# Antibody mutations at the surface of CopZ

Target, the copper chaperone CopZ from Polynucleobacter: MKKMIFALALSAISVQAFATTTMSLTVNGLVCAFCAQGIEKRMKALPETAAVTVDLKKKLVLVQAKEGKTLNEKLIKEEIVDSGFEVVSASLIQKSIAEINK

Starting antibody Fv: VH: QVQLQQSGPGLVKPSQTLSLTCGISGDSGSFREIIWNWLRQSPSRGLEWLGRTFYAGSWKNDYAVSMKSRITINPDTSRNQFSLQLNSVTPEDTAVYYCARKYMFPPDGDPRGFDVWGRGTLVTVSS VL: QSVLTQPPSASGTPGQRVTISCSGSSSNIGDYRVNWYQQVPGKPPKLLIYYDDNRRSGVSDRFSGSKSGTSASLAISGLQSEDEADYYCEARDDSLKAWVFGGGTKLTVL

In silico complex, binder last:
Amino acid sequence: MKKMIFALALSAISVQAFATTTMSLTVNGLVCAFCAQGIEKRMKALPETAAVTVDLKKKLVLVQAKEGKTLNEKLIKEEIVDSGFEVVSASLIQKSIAEINK
Amino acid sequence: QVQLQQSGPGLVKPSQTLSLTCGISGDSGSFREIIWNWLRQSPSRGLEWLGRTFYAGSWKNDYAVSMKSRITINPDTSRNQFSLQLNSVTPEDTAVYYCARKYMFPPDGDPRGFDVWGRGTLVTVSS
Amino acid sequence: QSVLTQPPSASGTPGQRVTISCSGSSSNIGDYRVNWYQQVPGKPPKLLIYYDDNRRSGVSDRFSGSKSGTSASLAISGLQSEDEADYYCEARDDSLKAWVFGGGTKLTVL
């Protein structure tokens, strides 16, 4: 009885370890390093953000969630619009930024 | 302490161009880090956002869809000011016009809205 | 007629709590956070609350904001005579590609 309970607990932990989420946003108007740094700062200020990467050539913003947290797409879009830029598309990817950039 | 000082004529005839200027004092070193906005207020239409200008590698403009065929906003970094031109005005354009700032990338603890406004300029469109 | 609906007036006596509502839609308040402004006659609007519930530095803790679904509220506790003003909500609207303001609420302190 104790061994079966321990095995179920291990299975739950394993499932949680694969739930890394990154939001990938295509953003028009990202053409300068100052803008990239500012976007990174805005995204890092959101409480759910673990990491951010901005690719100026692809006009791509990647926002990785903290473990166990859910990204708020609406808030992320709002921060970008408030900065003067346009969100063309956004999608959730079940990978870390490091896994995406491989 | 940042102040926004508006200037321009208070009376404009129908079909002419409304032109206003907003000068910035007390913050000349951060002109490129701020999104500069024009708004207006009238009894019939209330508060309306008209458009903005901001620097992102070059100066960019966003205009309200309702305004984009008639509006131009221009920065003038050498004079630390920005302007509004609204073409082909009608009496419905009669309003108090405001310039306002919003930080492009606000420091921690700074507000995320239209935090400093000019005093307003009443523009009447009448024959 | 604004896409954000506020009651045209509200009133209270000193010391009371007053709430001012702001009703929108999925294209504005449903997706975007709400800012609140106070306007004294003859002066420009003054930012009080940003991003639903953050008070601007120097704004009394008697002012608070909240949001639920497509509606927002500004609450003023311990009402004082200097609170008599017009109050506006504001949010981004995706359909209009603009920041939109409510019609305003005139608060009277009796």

The site comprised a helical stretch bearing Phe34, Cys35, Gly38, Ile39 and Arg42, a heavily charged helix from Lys74 to Ser83, and nearby loop residues including Gly84 and Phe85. Target residues carry no prefix here, while H: and L: mark the antibody's heavy and light chains, each numbered sequentially. All structures and binding effects came from calculation, not experiment.

## H:p.Phe105Val + L:p.Arg33Gly

In the starting design, H:Phe105 of CDR-H3 lay against Phe34, Cys35, Gly38, Ile39, Arg42, Ser83 and Phe85. L:Arg33 of CDR-L1 touched Leu75 and formed salt bridges with Glu78 and Glu79. Replacing both gave a predicted loss. The valine reached only Lys41, and the glycine kept just a backbone hydrogen bond to Glu78. Lost nonpolar packing and lost charge pairing were both plausible causes, which this variant could not separate.

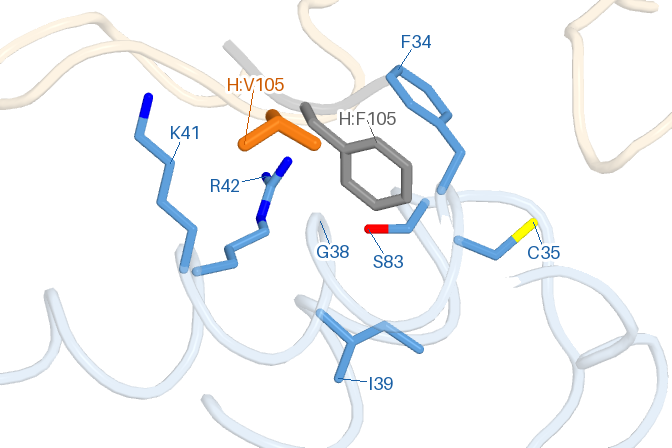
H:p.Phe105Val near Phe34, Ile39 and Lys41, with the old side chain gray, the new one orange and target residues blue. Throughout, dashed lines are the polar contacts of just the one model drawn; only those that persist from model to model count as bonds in the text.

## H:p.Arg112Leu

H:Arg112 in CDR-H3 sat close to the similarly charged Arg42. Leucine here was disfavored by the calculation. It made no lasting target contact, while H:Met104 came away from Ser83 and H:Phe105 from Ile39 and Arg42. The arginine may have helped position the loop, outweighing any repulsion.

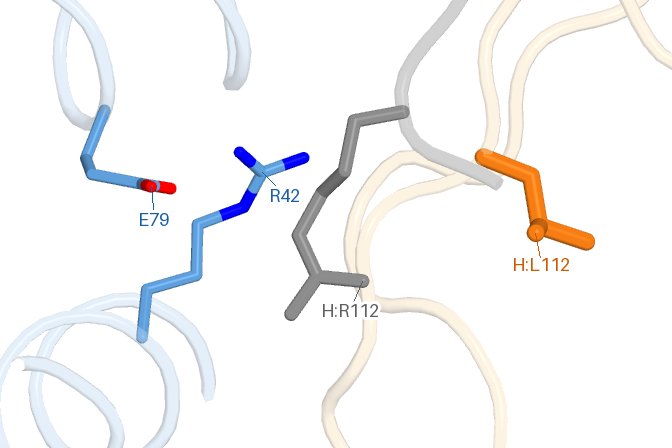
H:p.Arg112Leu with Arg42 and Glu79.

## L:p.Gly30Asp

L:Gly30 in CDR-L1 only grazed Lys74. Aspartate left predicted binding about the same and was not kept. It did form a salt bridge with Lys74, but such pairs at an interface's edge often barely repay the cost of displacing water.

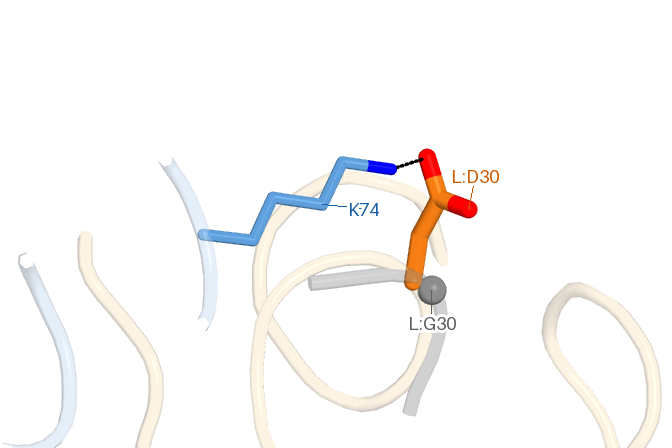
L:p.Gly30Asp beside Lys74.

## H:p.Phe54His

The ring of H:Phe54, in CDR-H2, rested on Gly84. Histidine brought a predicted gain, and this variant became the running best. It preserved the packing and added a hydrogen bond to the Gly84 backbone. Glycine leaves its main chain accessible, which probably suited a flat ring with a polar edge.

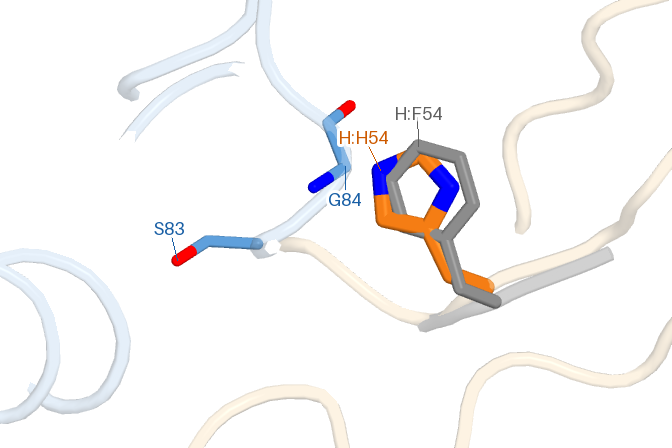
H:p.Phe54His beside Ser83 and Gly84.

## H:p.Gly57Tyr

Further along CDR-H2, H:Gly57 made glancing contact with Cys32. The calculation was indifferent to tyrosine, so the running best stood. The new ring lay against Val31, a peripheral contact that apparently offered no net benefit.

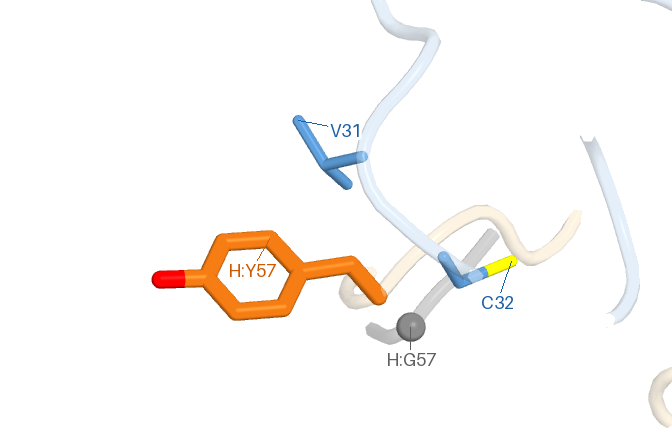
H:p.Gly57Tyr near Val31 and Cys32.

## L:p.Asp31Ser + L:p.Asp94Val

L:Asp31 in CDR-L1 formed a salt bridge with Lys74, as did L:Asp94 in CDR-L3 with Lys77. Together, the mutations were predicted to diminish binding. Serine merely brushed Lys74, and valine had no stable partner. Removing the acids facing these lysines was the likely cost, although neither mutation was tested alone.

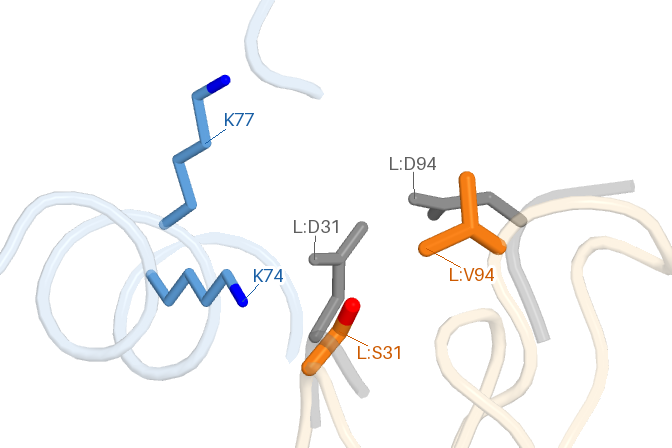
L:p.Asp31Ser + L:p.Asp94Val opposite Lys74 and Lys77.

## H:p.Met104Tyr

H:Met104 in CDR-H3 rested against Ser83 and hydrogen-bonded to Arg42 through its own backbone. The tyrosine variant was disfavored by the calculation. It kept those contacts and reached Phe34 and Phe85, but neighboring H:Phe105 shifted toward Gln37, leaving Cys35, Ile39 and Arg42. The bulkier residue seemed to gain its packing at its neighbor's expense.

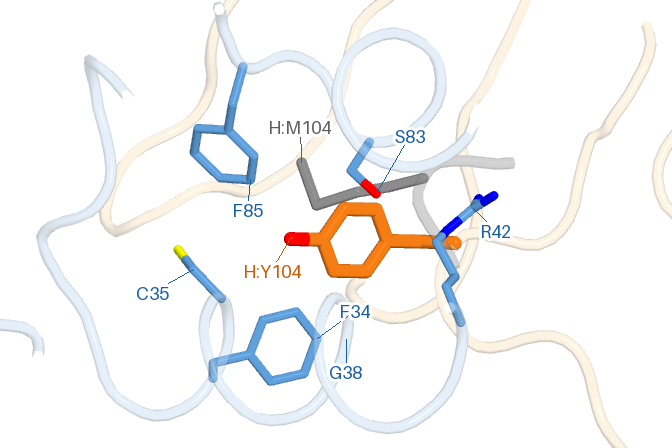
H:p.Met104Tyr among Phe34, Arg42, Ser83 and Phe85.

## H:p.Asp108Glu

H:Asp108 in CDR-H3 had only a marginal contact with Lys41. Lengthening it to glutamate made no appreciable predicted difference, and the mutation was dropped. Glutamate found no consistent partner, suggesting that the position mostly faced solvent.

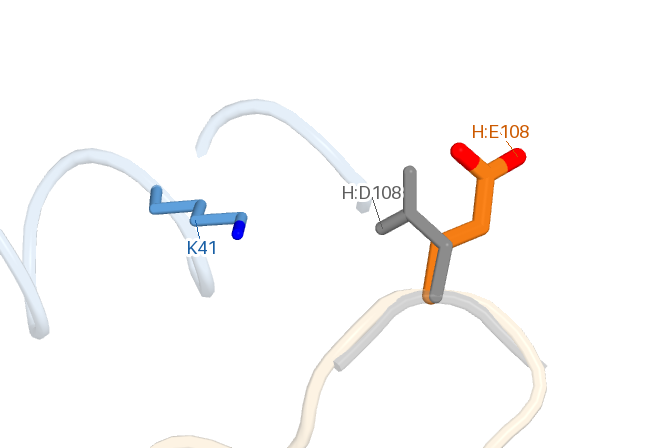
H:p.Asp108Glu near Lys41.

## L:p.Tyr32Arg

L:Tyr32 in CDR-L1 leaned on Glu78. Arginine produced a predicted loss. It still touched Glu78 but formed no salt bridge, and the backbone hydrogen bond from L:Gly30 to Lys74 disappeared. A flexible cation near Lys74 and Lys77 was perhaps a poor substitute for a broad, neutral ring.

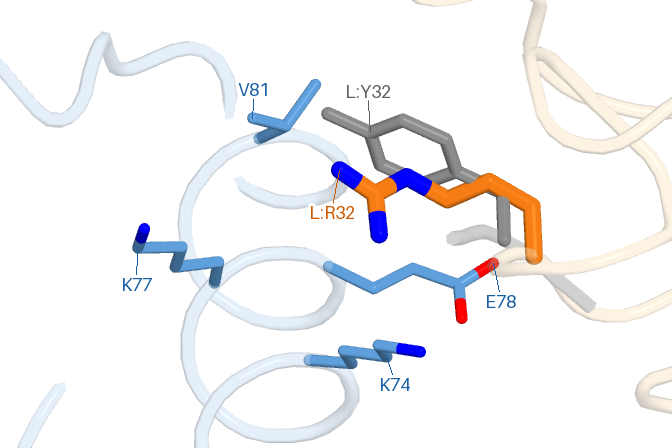
L:p.Tyr32Arg with Lys74, Lys77 and Glu78.

## H:p.Ser30Asn + H:p.Met104Arg

H:Ser30 in CDR-H1 had no persistent target contact, whereas H:Met104 engaged Arg42 and Ser83. This pair of mutations was predicted to diminish binding. The asparagine remained unengaged. The arginine kept methionine's contacts, hydrogen-bonded to the Ser83 backbone and reached Phe85, but H:Arg52 lost its packing on Gly84 and L:Trp99 its packing on Val81. As with tyrosine, a larger residue at H:104 may have unsettled other contacts, though the asparagine could also have contributed.

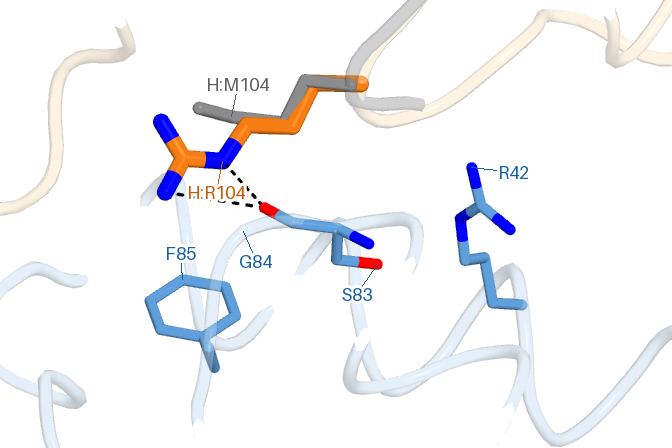
H:p.Met104Arg with Arg42, Ser83 and Phe85.

## L:p.Arg92Tyr

L:Arg92 in CDR-L3 lay against Val81. Tyrosine was favored by the calculation and carried forward into the running best. It also packed against Val81, and an aromatic ring plausibly covered that nonpolar side chain better than a charged group did. Nearby, L:Tyr32 gained contact with Lys74. The predicted gain came even though Lys74 lost its bonds to L:Gly30 and L:Asp31, and L:Lys97 approached the positive Lys77.

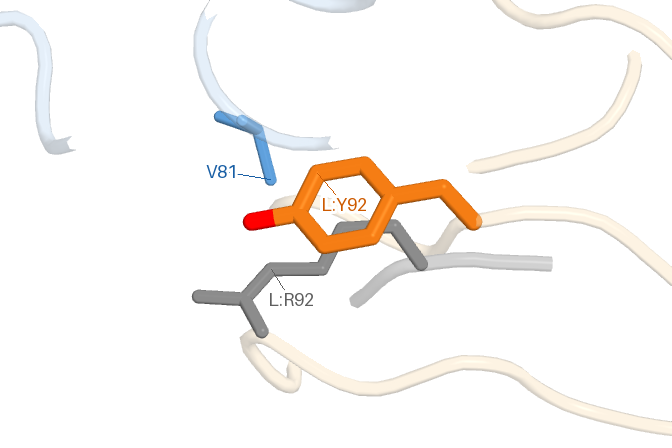
L:p.Arg92Tyr against Val81.

## H:p.Asp108Pro

H:Asp108, still only skimming Lys41, was next changed to proline. Predicted binding was essentially unchanged, and aspartate stayed. Proline made no regular target contact, so this part of the loop appeared to tolerate both lost charge and a constrained backbone.

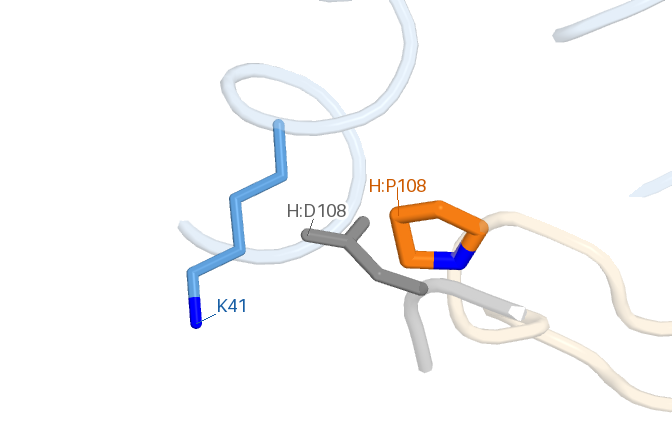
H:p.Asp108Pro near Lys41.

## L:p.Tyr32Ile

By now L:Tyr32 touched both Lys74 and Glu78. With isoleucine, the result was a predicted loss. Both contacts survived, and Lys74 gained bonds to L:Asp31 and the L:Ser26 backbone, but the salt bridge between L:Asp94 and Lys77 broke. Taken with the arginine variant, this suggested that tyrosine's flat shape helped seat the light-chain loops on the helix.

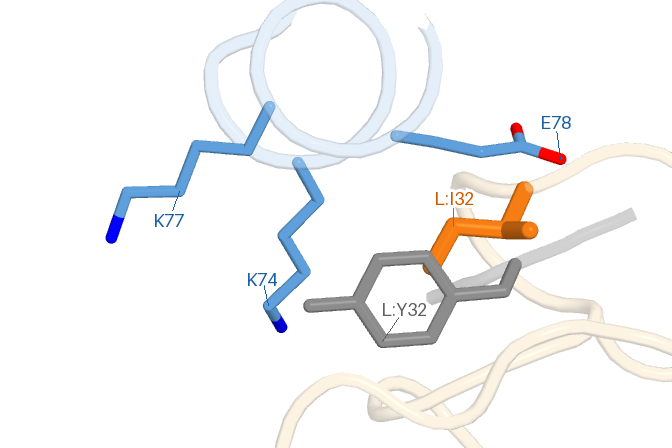
L:p.Tyr32Ile with Lys74, Lys77 and Glu78.

## H:p.Ile34Phe + H:p.Asp110Glu

Neither H:Ile34 in CDR-H1 nor H:Asp110 in CDR-H3 had a sustained contact with CopZ. The double mutation was predicted to boost binding and became the running best. The new residues did not engage the target either. However, H:Tyr55 replaced H:Glu33 against the target's Phe34, and L:Tyr51 packed against Glu79. An indirect adjustment of the loops was plausible, but the contacts established no mechanism, and neither mutation could be credited alone.

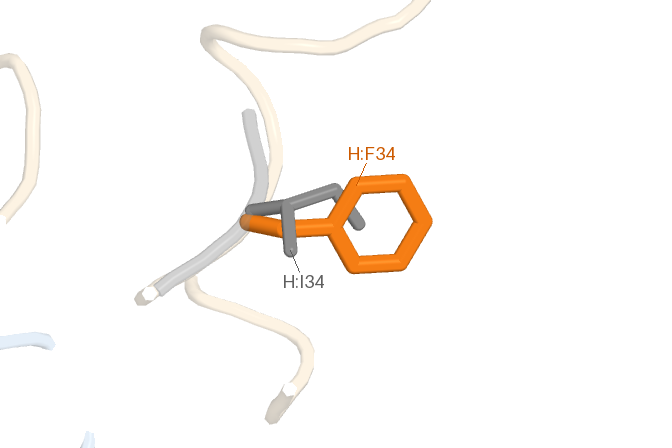
H:p.Ile34Phe, with no target residue close enough to be drawn.

## H:p.Pro106Val

H:Pro106 in CDR-H3 lay just within reach of Arg42. The calculation disfavored valine. It made light contact with Lys41 and Arg42, and the H:Tyr103 backbone gained a hydrogen bond to Arg42, but H:Phe105 withdrew from Ile39 and Ser83. Proline's rigidity had probably helped hold the adjacent ring in place.

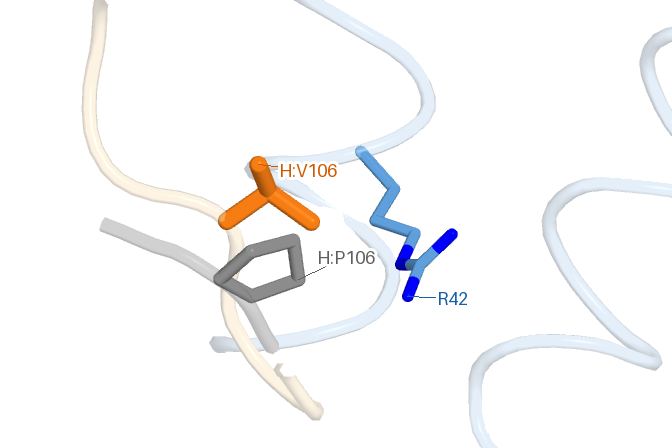
H:p.Pro106Val beside Arg42.

## H:p.Arg112Gly

In the running best, H:Arg112 remained near Arg42 and also formed a salt bridge with Glu79. Glycine was predicted to diminish binding. It lost touch with the target, L:Tyr51 lost its contacts with Glu79 and Asp82, and L:Arg33 moved toward Asp82 and Arg42. Like leucine, glycine disturbed contacts beyond its own, suggesting that the arginine organized its surroundings as well as supplying charge.

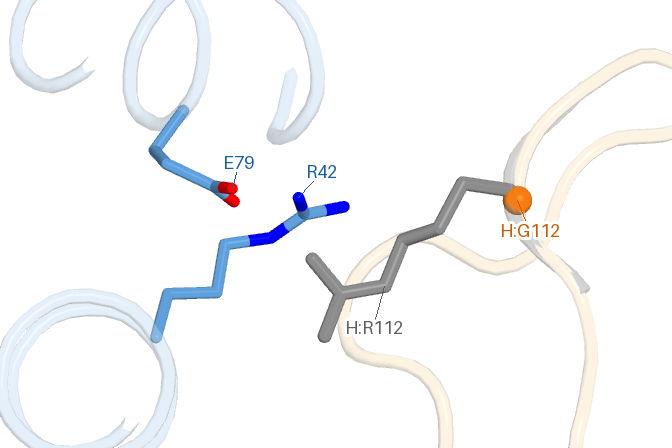
H:p.Arg112Gly with Arg42 and Glu79.

## L:p.Tyr92Arg

This mutation restored the original arginine where L:Tyr92 packed against Val81. The reversal gave a predicted loss. Arginine still touched Val81 and L:Asp31 recovered its salt bridge with Lys74, but L:Tyr32 left that lysine. The preference for tyrosine thus held in a second background, consistent with packing mattering more here than that salt bridge.

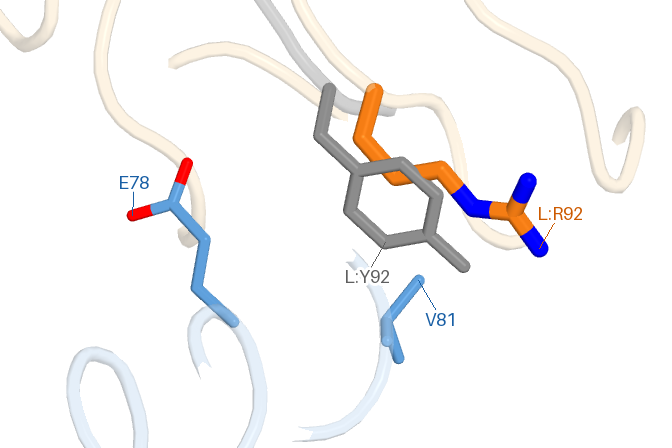
L:p.Tyr92Arg near Glu78 and Val81.

## H:p.Phe105Asn

H:Phe105 was nestled among Phe34, Cys35, Gly38, Ile39 and Ser83. Asparagine was disfavored by the calculation. It hydrogen-bonded to the Phe34 backbone and touched Phe34 and Gly38, but no longer reached the others. H:Met104 also shifted from Ser83 to Phe34, displacing or replacing the H:Tyr55 contact. A small amide apparently could not fill this largely nonpolar patch, and a new salt bridge between H:Asp108 and Lys41 did not compensate.

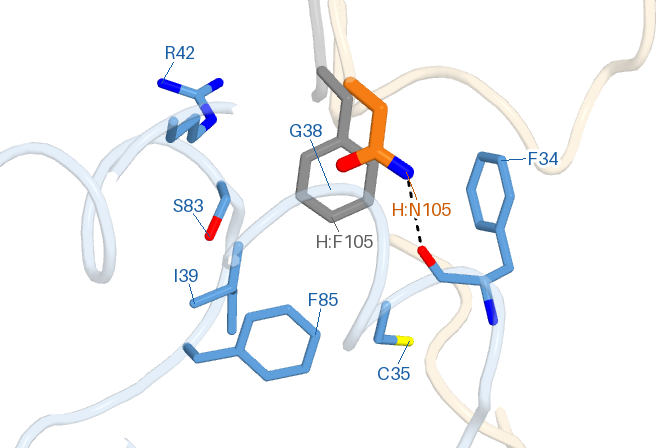
H:p.Phe105Asn among Phe34, Cys35, Gly38, Ile39 and Ser83.

## The resulting design

The overall best carried H:p.Ile34Phe + H:p.Phe54His + H:p.Asp110Glu + L:p.Arg92Tyr. Its predicted binding was far better than the starting design's, and its interface was modelled with confidence.

Final Fv: VH: QVQLQQSGPGLVKPSQTLSLTCGISGDSGSFREFIWNWLRQSPSRGLEWLGRTHYAGSWKNDYAVSMKSRITINPDTSRNQFSLQLNSVTPEDTAVYYCARKYMFPPDGEPRGFDVWGRGTLVTVSS VL: QSVLTQPPSASGTPGQRVTISCSGSSSNIGDYRVNWYQQVPGKPPKLLIYYDDNRRSGVSDRFSGSKSGTSASLAISGLQSEDEADYYCEAYDDSLKAWVFGGGTKLTVL

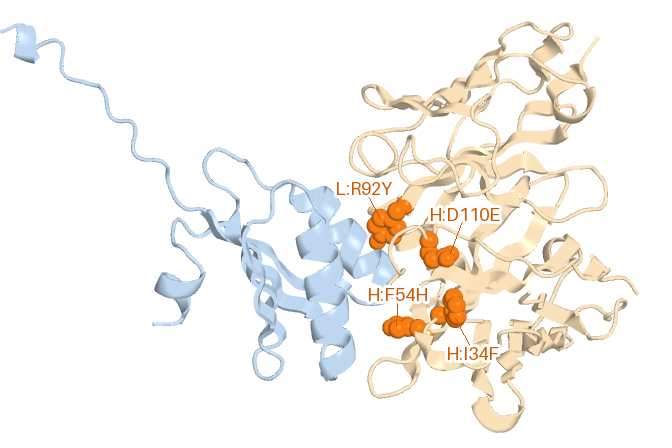
The final complex, with CopZ pale blue, the antibody pale orange and side chains that differ from the start shown as orange spheres.

## What CopZ wants from a binder

The predictions favored a large aromatic residue at H:105, filling the patch around Phe34, Cys35, Gly38 and Ile39, with methionine before it and proline after it. At Gly84 they favored a ring that could both pack and hydrogen-bond, as H:His54 did. Tyrosine was preferred at L:92 against Val81, and at L:32 across Lys74 and Glu78. The combination of H:Phe34 and H:Glu110 was also favored, without direct contact.

Along the charged helix, the best model placed L:Arg33 opposite Glu78 and Glu79, H:Arg112 at Glu79, H:Lys102 at Asp82 and L:Asp94 at Lys77. Of these, only H:Arg112 was mutated in isolation, and the calculation favored keeping it despite nearby Arg42.

The changes to avoid, on these predictions, were shrinking H:105, enlarging H:104, removing either tyrosine's ring and stripping out the charged partners of the helix. Extra peripheral contacts at L:30 and H:57, and substitutions at H:108, offered little. A new contact was generally worth less than keeping the central packing intact.